Binding a PemK/MazF family toxin with a minibinder

An exposed strand edge flanked by greasy and charged side chains poses a mixed problem: a partner must satisfy backbone hydrogen bonds and cover nonpolar surface without stranding charges. The site here belonged to a type II toxin-antitoxin system PemK/MazF family toxin from Methylocystaceae. All structures and binding effects below were computed, not measured, and remain predictions however plausible.

Target: MTRYAPGDVVVVPFPYSDRFAEKRRPALVVSNDEVMSAGFLWLVMITTAQNSGMEQDIIIEDLSAAGLSRPSIVRPVKIANVEPSRIVRRAGRLGAEQAEAVFAAVRSFIGRDRPKPRKGAS

Starting binder, 70 residues: DDDDDDDDDSPEEQARMPGIAIFYFERTDGDNRARVFYRARGEVRSRDFSFDSASDAPYALLRATRALLR

Predicted starting complex, target first:
Amino acid sequence: MTRYAPGDVVVVPFPYSDRFAEKRRPALVVSNDEVMSAGFLWLVMITTAQNSGMEQDIIIEDLSAAGLSRPSIVRPVKIANVEPSRIVRRAGRLGAEQAEAVFAAVRSFIGRDRPKPRKGAS
Amino acid sequence: DDDDDDDDDSPEEQARMPGIAIFYFERTDGDNRARVFYRARGEVRSRDFSFDSASDAPYALLRATRALLR
């Protein structure tokens, strides 16, 4: 079993919308060993900076370390849950400072550190 | 060119891949809520989940995803 760590940039195949081919896309690993022990990996998708338009998008600064050739952003509002066997390869890693920024953004959507009040008013 | 990324970034399109689920987080104030897109019986479907505790959300999402992708 290939192990992937948070901060790794990986390549994942996705189907084209109108044909029988796959489009390979970069993604950032944000999941810990507990997710992998459950048989999954959580990925935040990476897309071209030309598609930036969401406030939480994070611009990737060191493209070479991440194994990327085009200006790219990380979009933490959407997470893909995949089996590790779907990964084609590891392309690189995100720099530690940017990885921490993405993890903080993901935590704000998934794992806040306080219980949210629940109120069934009706 | 080959910059059709917005169409490929659709949760519905991404969930068409077997064994994948897409968590989409809503940005509502004070809300721990996710919409999960998944494939079942050859179709892409979605479900909304709300969580009482953010610290429980990762485990609840893992459990739900295993059930949804069976």
């Amino acid at each position: 079993m290939t192990r992937y760590a948070p901060g790794d940039v990986v390549v994942v195949p996705f189907p084209y919308s109108d044909r029988f081919a796959e489009k390979r896309r970069p993604a950032l690993v944000v999941s810990n060993d507990e997710v992998m022990s459950a048989g999954f990996l959580w990925l935040v998708m990476i897309t071209t900076a030309q598609n930036s338009g969401m406030e939480q998008d994070i611009i990737i600064e060191d493209l070479s370390a991440a194994g990327l050739s085009r200006p790219s952003i990380v979009r933490p509002v959407k997470i893909a849950n995949v089996e590790p066997s779907r990964i084609v390869r590891r392309a690189g890693r995100l720099g530690a400072e940017q990885a921490e920024a993405v993890f903080a953004a993901v935590r704000s959507f998934i794992g806040r550190d306080r219980p949210k009040p629940r109120k069934g008013a009706s | 060119d080959d910059d059709d990324d917005d169409d490929d970034d659709s949760p519905e399109e991404q969930a068409r891949m077997p064994g994948i689920a897409i968590f989409y987080f809503e940005r509502t104030d004070g809300d721990n809520r996710a919409r999960v897109f998944y494939r079942a019986r050859g179709e892409v479907r979605s479900r909304d989940f709300s969580f009482d505790s953010a610290s429980d959300a990762p485990y609840a999402l893992l459990r739900a995803t295993r059930a949804l992708l069976r």

The binder's first strand paired with target Val77, Ile79 and Asn81, while its second helix covered target Trp42 and Ile110. Each mutant was made from the running best and compared with it.

The first mutant was P11Q/S53A/A54S. Binder Pro11 had rested on target Lys78 and Ala54 on target Gly111 and Arg112, while Ser53 had no steady partner. The predicted effect on binding was strongly unfavorable. No reliable pose emerged, leaving the cause open.

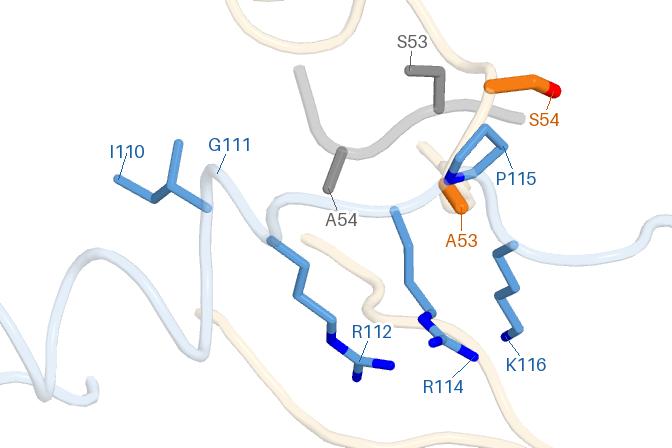
A54S and S53A, overlaid on the earlier pose near target Gly111 and Arg112, with old side chains gray, new ones orange and target residues blue. Throughout, dashed lines are the polar contacts of just the one model drawn; the text follows the consensus of the predictions, so the two can differ.

In D9E/P11D/M17I/A57L, binder Asp9 and Pro11 had contacted target Lys78, Met17 had covered target Phe14 and Pro15, and Ala57 had grazed target Ile110. Together, the edits appeared to disfavor modelled binding greatly. The placement was too uncertain to explain why.

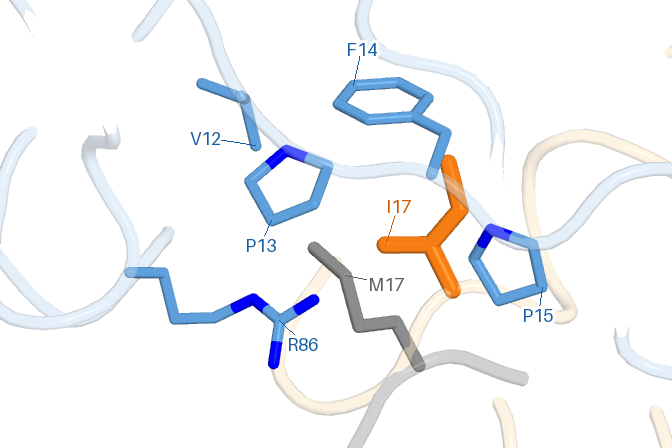
M17I beside target Phe14 and Pro15.

I20A/I22Y/L61T altered binder Ile20, on target Phe14 and Val82; Ile22, on target Lys78 and Ala80; and Leu61, on target Trp42. Predicted binding worsened sharply. The pose was unreliable, though shrinking two hydrophobic side chains may have contributed.

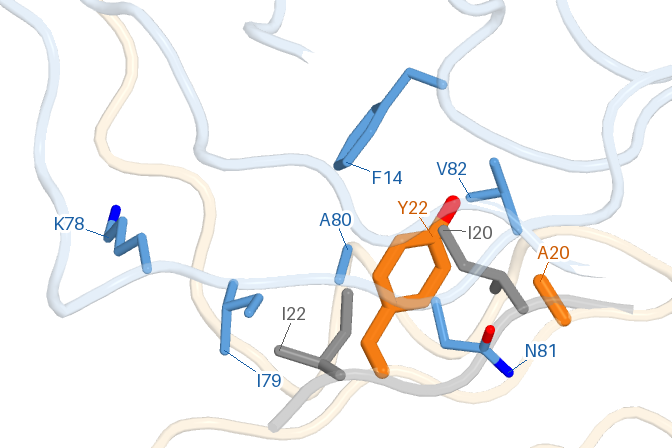
I22Y and I20A near target Phe14, Lys78 and Ala80.

In D4E/F23V/D52P/L69K, only binder Phe23 had made substantial contact, against target Trp42, Ile79 and Asn81. This mutant was expected to engage less tightly than the running best, still the starting design. It also lacked a dependable pose, but valine plausibly could not span the same surface.

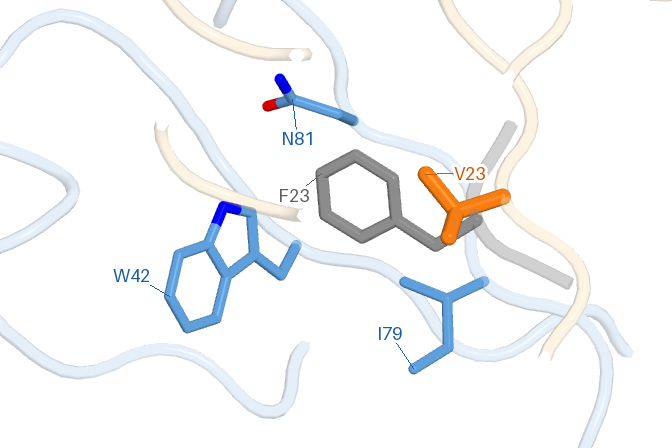
F23V beside target Trp42, Ile79 and Asn81.

D3F/R66Y replaced binder Asp3, an unengaged residue in the acidic tail, and Arg66, which lay on target Phe40. The prediction was favorable, and both edits were carried forward. The pose shifted: binder Phe3 settled among target Val11, Arg25, Pro26, Leu68 and Ala91, and its neighbor Asp4 hydrogen-bonded to the backbone of target Arg24. Binder Tyr66 found no steady partner, suggesting that the gain came from the new ring anchoring the tail.

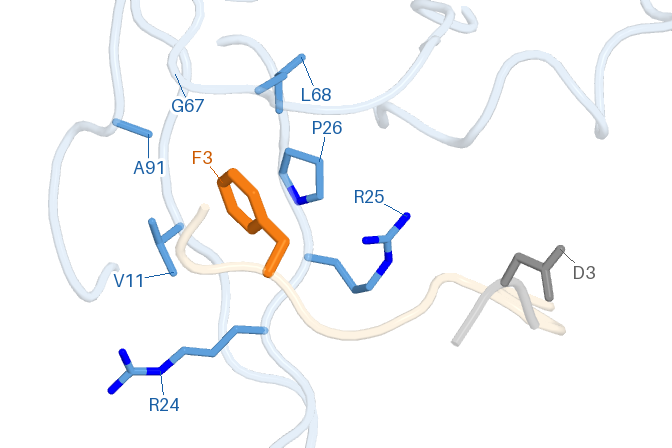
D3F near target Val11, Pro26 and Leu68, with the old binder overlaid on the new pose.

Next came I20T/F25L/N32R/P58A. Binder Ile20 had covered target Phe14, Ala80 and Val82, and Phe25 target Val77, Ile79, Phe109 and Ile110; Asn32 and Pro58 had only brushed the target. As a set, the edits appeared to favor modelled binding strongly, and this mutant became the running best. Binder Arg32 formed a salt bridge with target Asp113 and a hydrogen bond to the Gly111 backbone. Binder Ala58, which has the amide hydrogen that proline lacks, bonded to the backbone of target Ile110. These links probably outweighed the looser packing of binder Thr20, while Leu25 kept its predecessor's contacts.

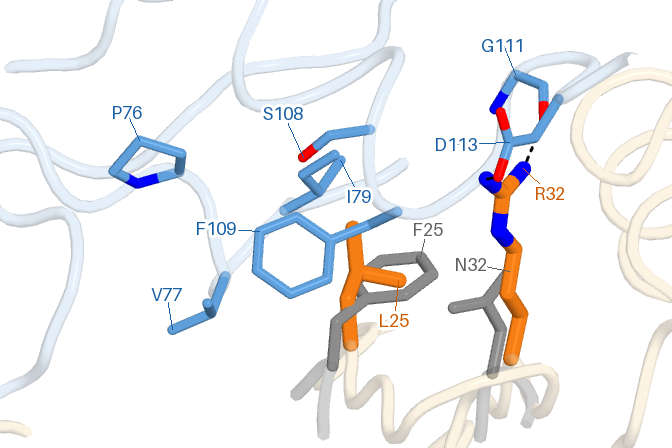
F25L and N32R near target Val77, Phe109 and Asp113.

D5E/L61I changed binder Asp5, paired with target Arg70, and Leu61, on target Trp42. Predicted binding worsened. Binder Glu5 exchanged the salt bridge for a backbone bond to target Arg25. Binder Ile61 still reached target Trp42, but binder Phe23 no longer did, so the branched isomer may have disturbed their shared packing.

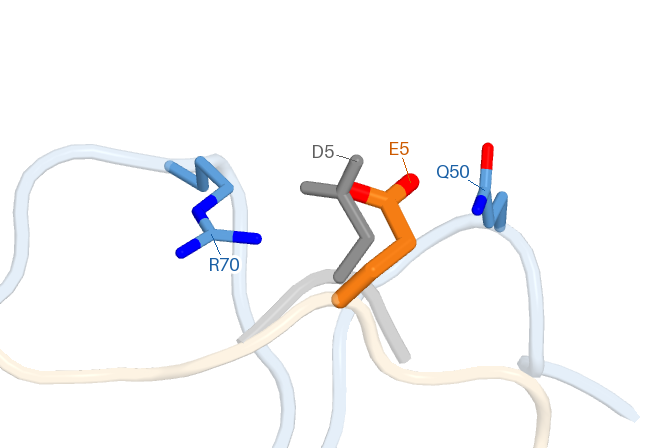
D5E near target Gln50 and Arg70.

In Q14L/E26Y/A57P, binder Gln14 had touched target Phe14 and hydrogen-bonded to Lys78, Glu26 had grazed target Phe109, and Ala57 had bonded to the backbone of target Ile110. The mutant was predicted to engage more tightly than the running best, and replaced it. Binder Leu14 kept the aromatic contact, Pro57 lay against target Ile110 and Gly111, and Tyr26 remained peripheral. Nonpolar packing may have repaid the lost hydrogen bonds, helped by a new salt bridge from binder Asp8 to target Lys78.

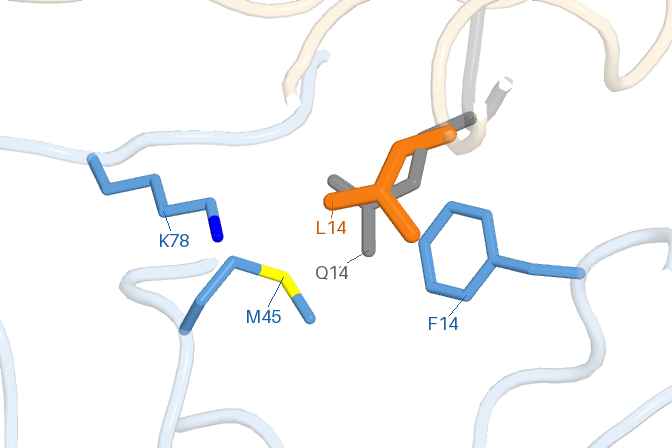
Q14L near target Phe14, Met45 and Lys78.

D1N/F3E/I22F/Y24L affected binder Asp1, bound to target Ser69 and Arg70; the Phe3 anchor; Ile22, on target Ala80; and Tyr24, on target Met54 and Val77. The computed verdict was unfavorable. Binder Phe22 gained packing, but Asn1, Glu3 and Leu24 made only glancing contact. A carboxylate was probably a poor substitute for a ring beside target Val11 and Leu68.

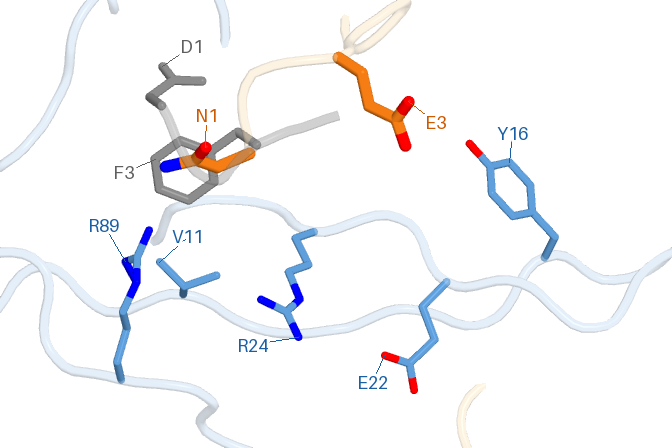
F3E and D1N near target Val11, Arg24 and Arg89, with the old binder overlaid on the new pose.

F3D/L25F restored two starting residues in place of the binder's Phe3 anchor and its Leu25, on target Val77, Phe109 and Ile110. The pair appeared to disfavor modelled binding. Binder Phe25 added contact with target Ile79, but Asp3 left the hydrophobic patch and Asp1 released target Ser69, again suggesting that the ring held the tail.

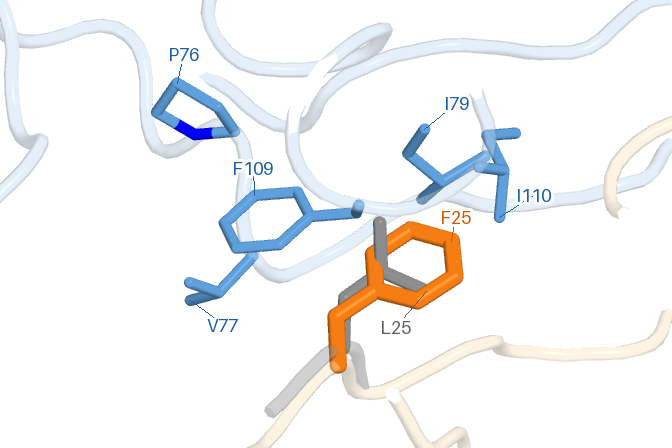
L25F among target Val77, Ile79 and Phe109.

M17A/R32N shortened binder Met17, spread over target Pro13, Phe14, Pro15, Val82 and Arg86, and Arg32, paired with target Asp113. Predicted binding fell steeply. Binder Ala17 kept only target Phe14, and Asn32 lost target Gly111 and Asp113. Both positions seemed to need reach, although binder Phe23 also lost its packing.

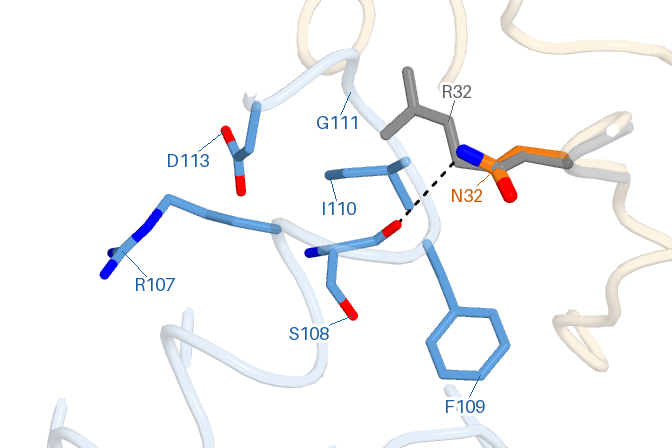
R32N near target Ser108, Gly111 and Asp113.

In D1Y/D5Q/F23M/A58W, binder Asp1 and Asp5 had both paired with target Arg70, while Phe23 and Ala58 had touched target Trp42. This mutant was expected to bind less tightly than the running best. Binder Met23 preserved its contacts and Trp58 added target Ser31, Asn32 and Val35, so the two lost salt bridges were the likelier cost.

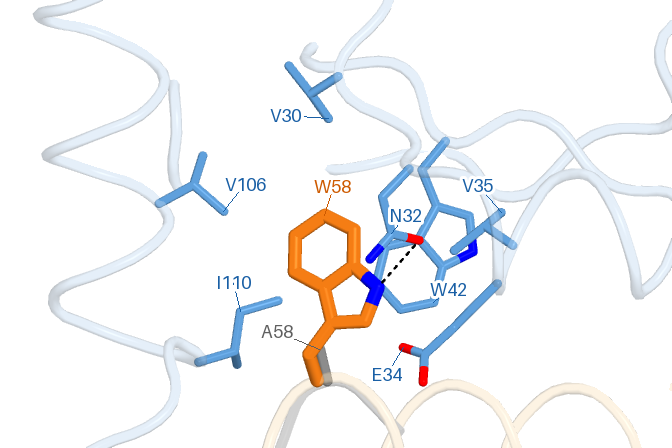
A58W near target Asn32, Val35 and Trp42.

F23M/R27K/R32M involved binder Phe23, on target Trp42, Ile79 and Asn81, and two arginines that hydrogen-bonded to target Ser108. The prediction was strongly unfavorable. Binder Met23 this time held only target Ile79, Lys27 disengaged, and Met32 merely touched target Phe109. Since lysine kept the charge, the guanidinium group's multiple hydrogen-bond donors probably mattered.

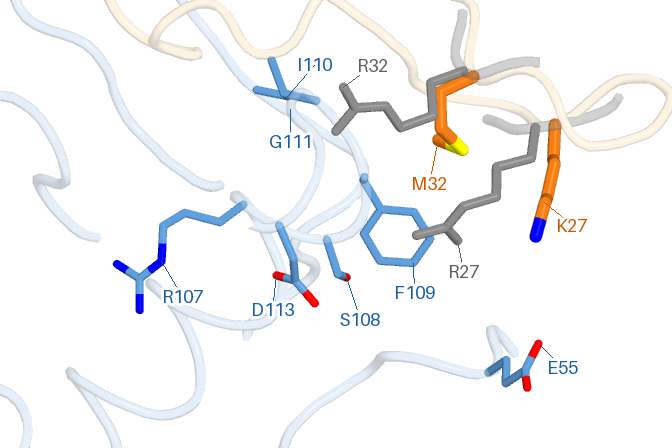
R32M and R27K near target Ser108, Phe109 and Asp113.

L14W/L62K replaced binder Leu14, on target Phe14, and Leu62, nestled among target Glu34, Val35, Ala38, Phe40 and Trp42. Jointly, they appeared to weaken modelled binding greatly. Binder Trp14 gained target Arg25 and Met45, but Lys62 retained only target Trp42, presumably because a charge suited that largely nonpolar patch poorly.

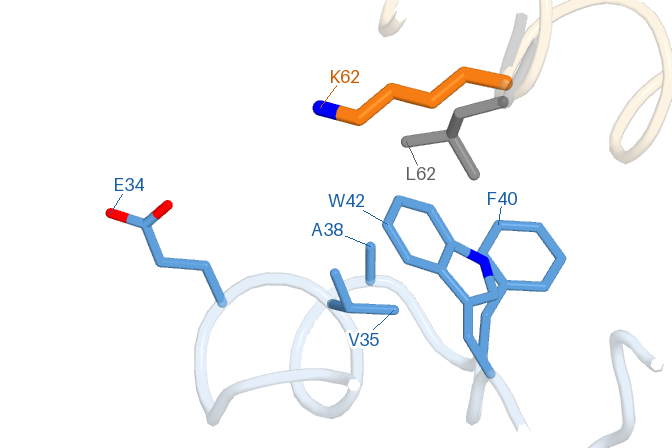
L62K near target Val35, Phe40 and Trp42.

F3Y/D4Q/A58I/L61W changed the binder's Phe3 anchor, its Asp4 along target Lys23 to Arg25, and its Ala58 and Leu61, both on target Trp42 and Ile110. Predicted binding worsened markedly. Binder Trp61 added target Ile79, but Tyr3 and Gln4 lost their footing and Ile58 lost its backbone bond. Even an added hydroxyl may have been unwelcome at the anchor, though it was not tested alone.

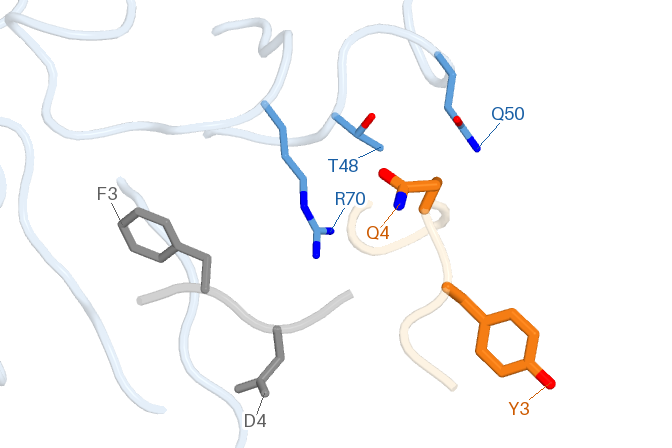
F3Y and D4Q near target Thr48 and Arg70, with the old binder overlaid on the new pose.

In D1S/D6M/R32W/A58G, binder Asp1, Asp6 and Arg32 had formed salt bridges with target Arg70, Arg25 and Asp113, respectively, and Ala58 had bonded to target Ile110. The mutant was predicted to engage far less tightly than the running best. Binder Met6 and Trp32 found some packing, but all three bridges vanished and Gly58 only skimmed target Trp42. Nonpolar contact apparently could not replace those polar links.

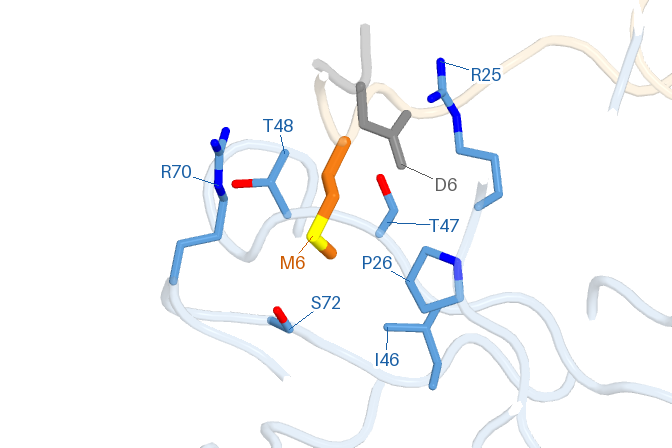
D6M near target Arg25, Pro26 and Thr47.

I22M/L25F altered two binder strand residues: Ile22, on target Ala80, and Leu25, on target Val77, Phe109 and Ile110. The computed effect was unfavorable. Both replacements touched more of the target, while binder Glu13 lost target Ser17 and binder Asp4 lost a bond to target Arg25. The local contacts did not explain the decline.

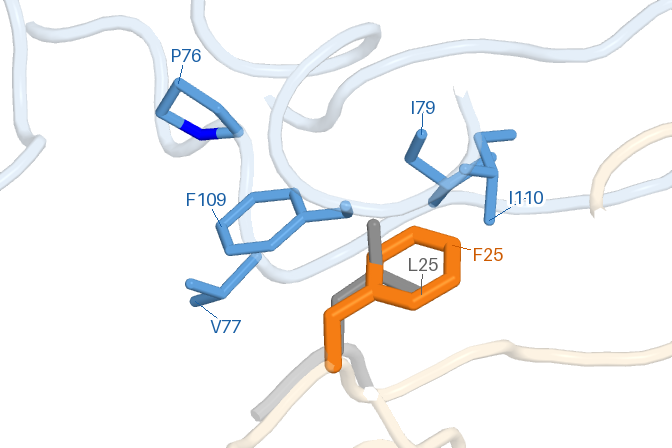
L25F beside target Ile79, Phe109 and Ile110.

In L14I/F23V/A58L, binder Leu14 had lain on target Phe14, and Phe23 and Ala58 on target Trp42. The combination appeared to disfavor modelled binding heavily. Binder Ile14 kept its contact, but Val23 held only target Ile79, and Leu58 lost the backbone bond to target Ile110. Valine again seemed too short.

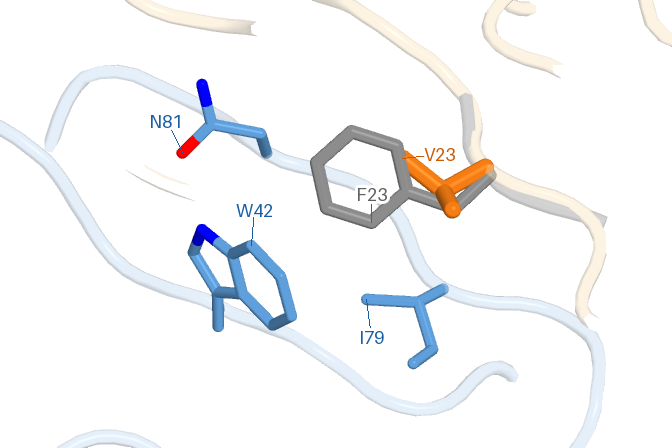
F23V near target Trp42, Ile79 and Asn81.

Y24N/L61Y replaced binder Tyr24, on target Met54 and Val77, and Leu61, on target Trp42 and Ile110. Predicted binding dropped sharply. Binder Asn24 scarcely reached the target, Tyr61 lost target Ile110, and binder Phe23 came away from target Trp42 and Ile79. The hydrophobic center had probably loosened.

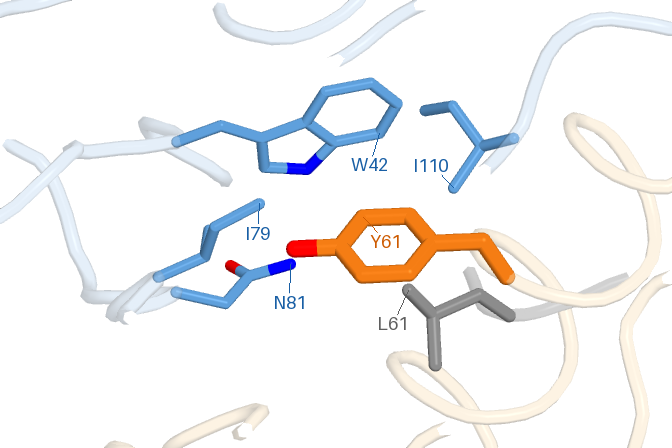
L61Y near target Trp42, Ile79 and Ile110.

The overall best therefore carried D3F/Q14L/I20T/F25L/E26Y/N32R/A57P/P58A/R66Y. It was predicted to bind far better than the starting design, through a confidently modelled interface.

Final binder: DDFDDDDDDSPEELARMPGTAIFYLYRTDGDRRARVFYRARGEVRSRDFSFDSASDPAYALLRATYALLR

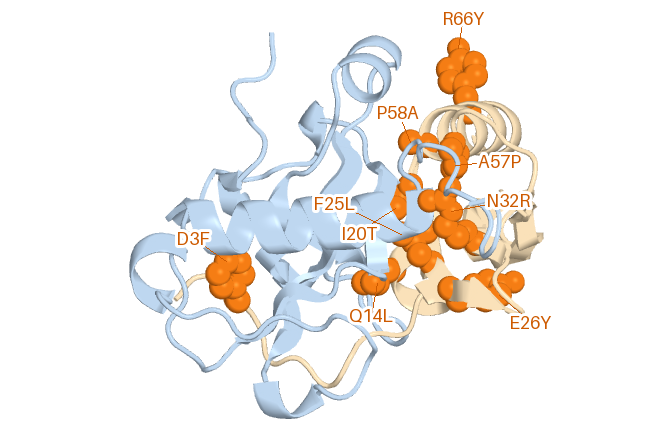
The final complex, with the target pale blue, the binder pale orange and side chains that differ from the start as orange spheres.

Because edits always came in groups, preferences at single positions remained inferences. The predictions favored a binder strand paired with target Val77 to Asn81, carrying Phe23, Tyr24 and Leu25, with binder Leu61 and Leu62 completing the cover over target Trp42 and binder Met17 reaching across target Phe14. They favored phenylalanine at binder position 3, on target Val11, Pro26 and Leu68, amid aspartates that met target Arg24, Arg25 and Arg70. At the other end, they favored binder Arg27 and Arg32 against target Ser108 to Asp113, and binder Ala58 bonded to the backbone of target Ile110. They disfavored mutants that neutralized the tail's aspartates, put charge at binder position 3 or 62, shortened Met17 or Phe23, or replaced either arginine, even when larger side chains added contact elsewhere.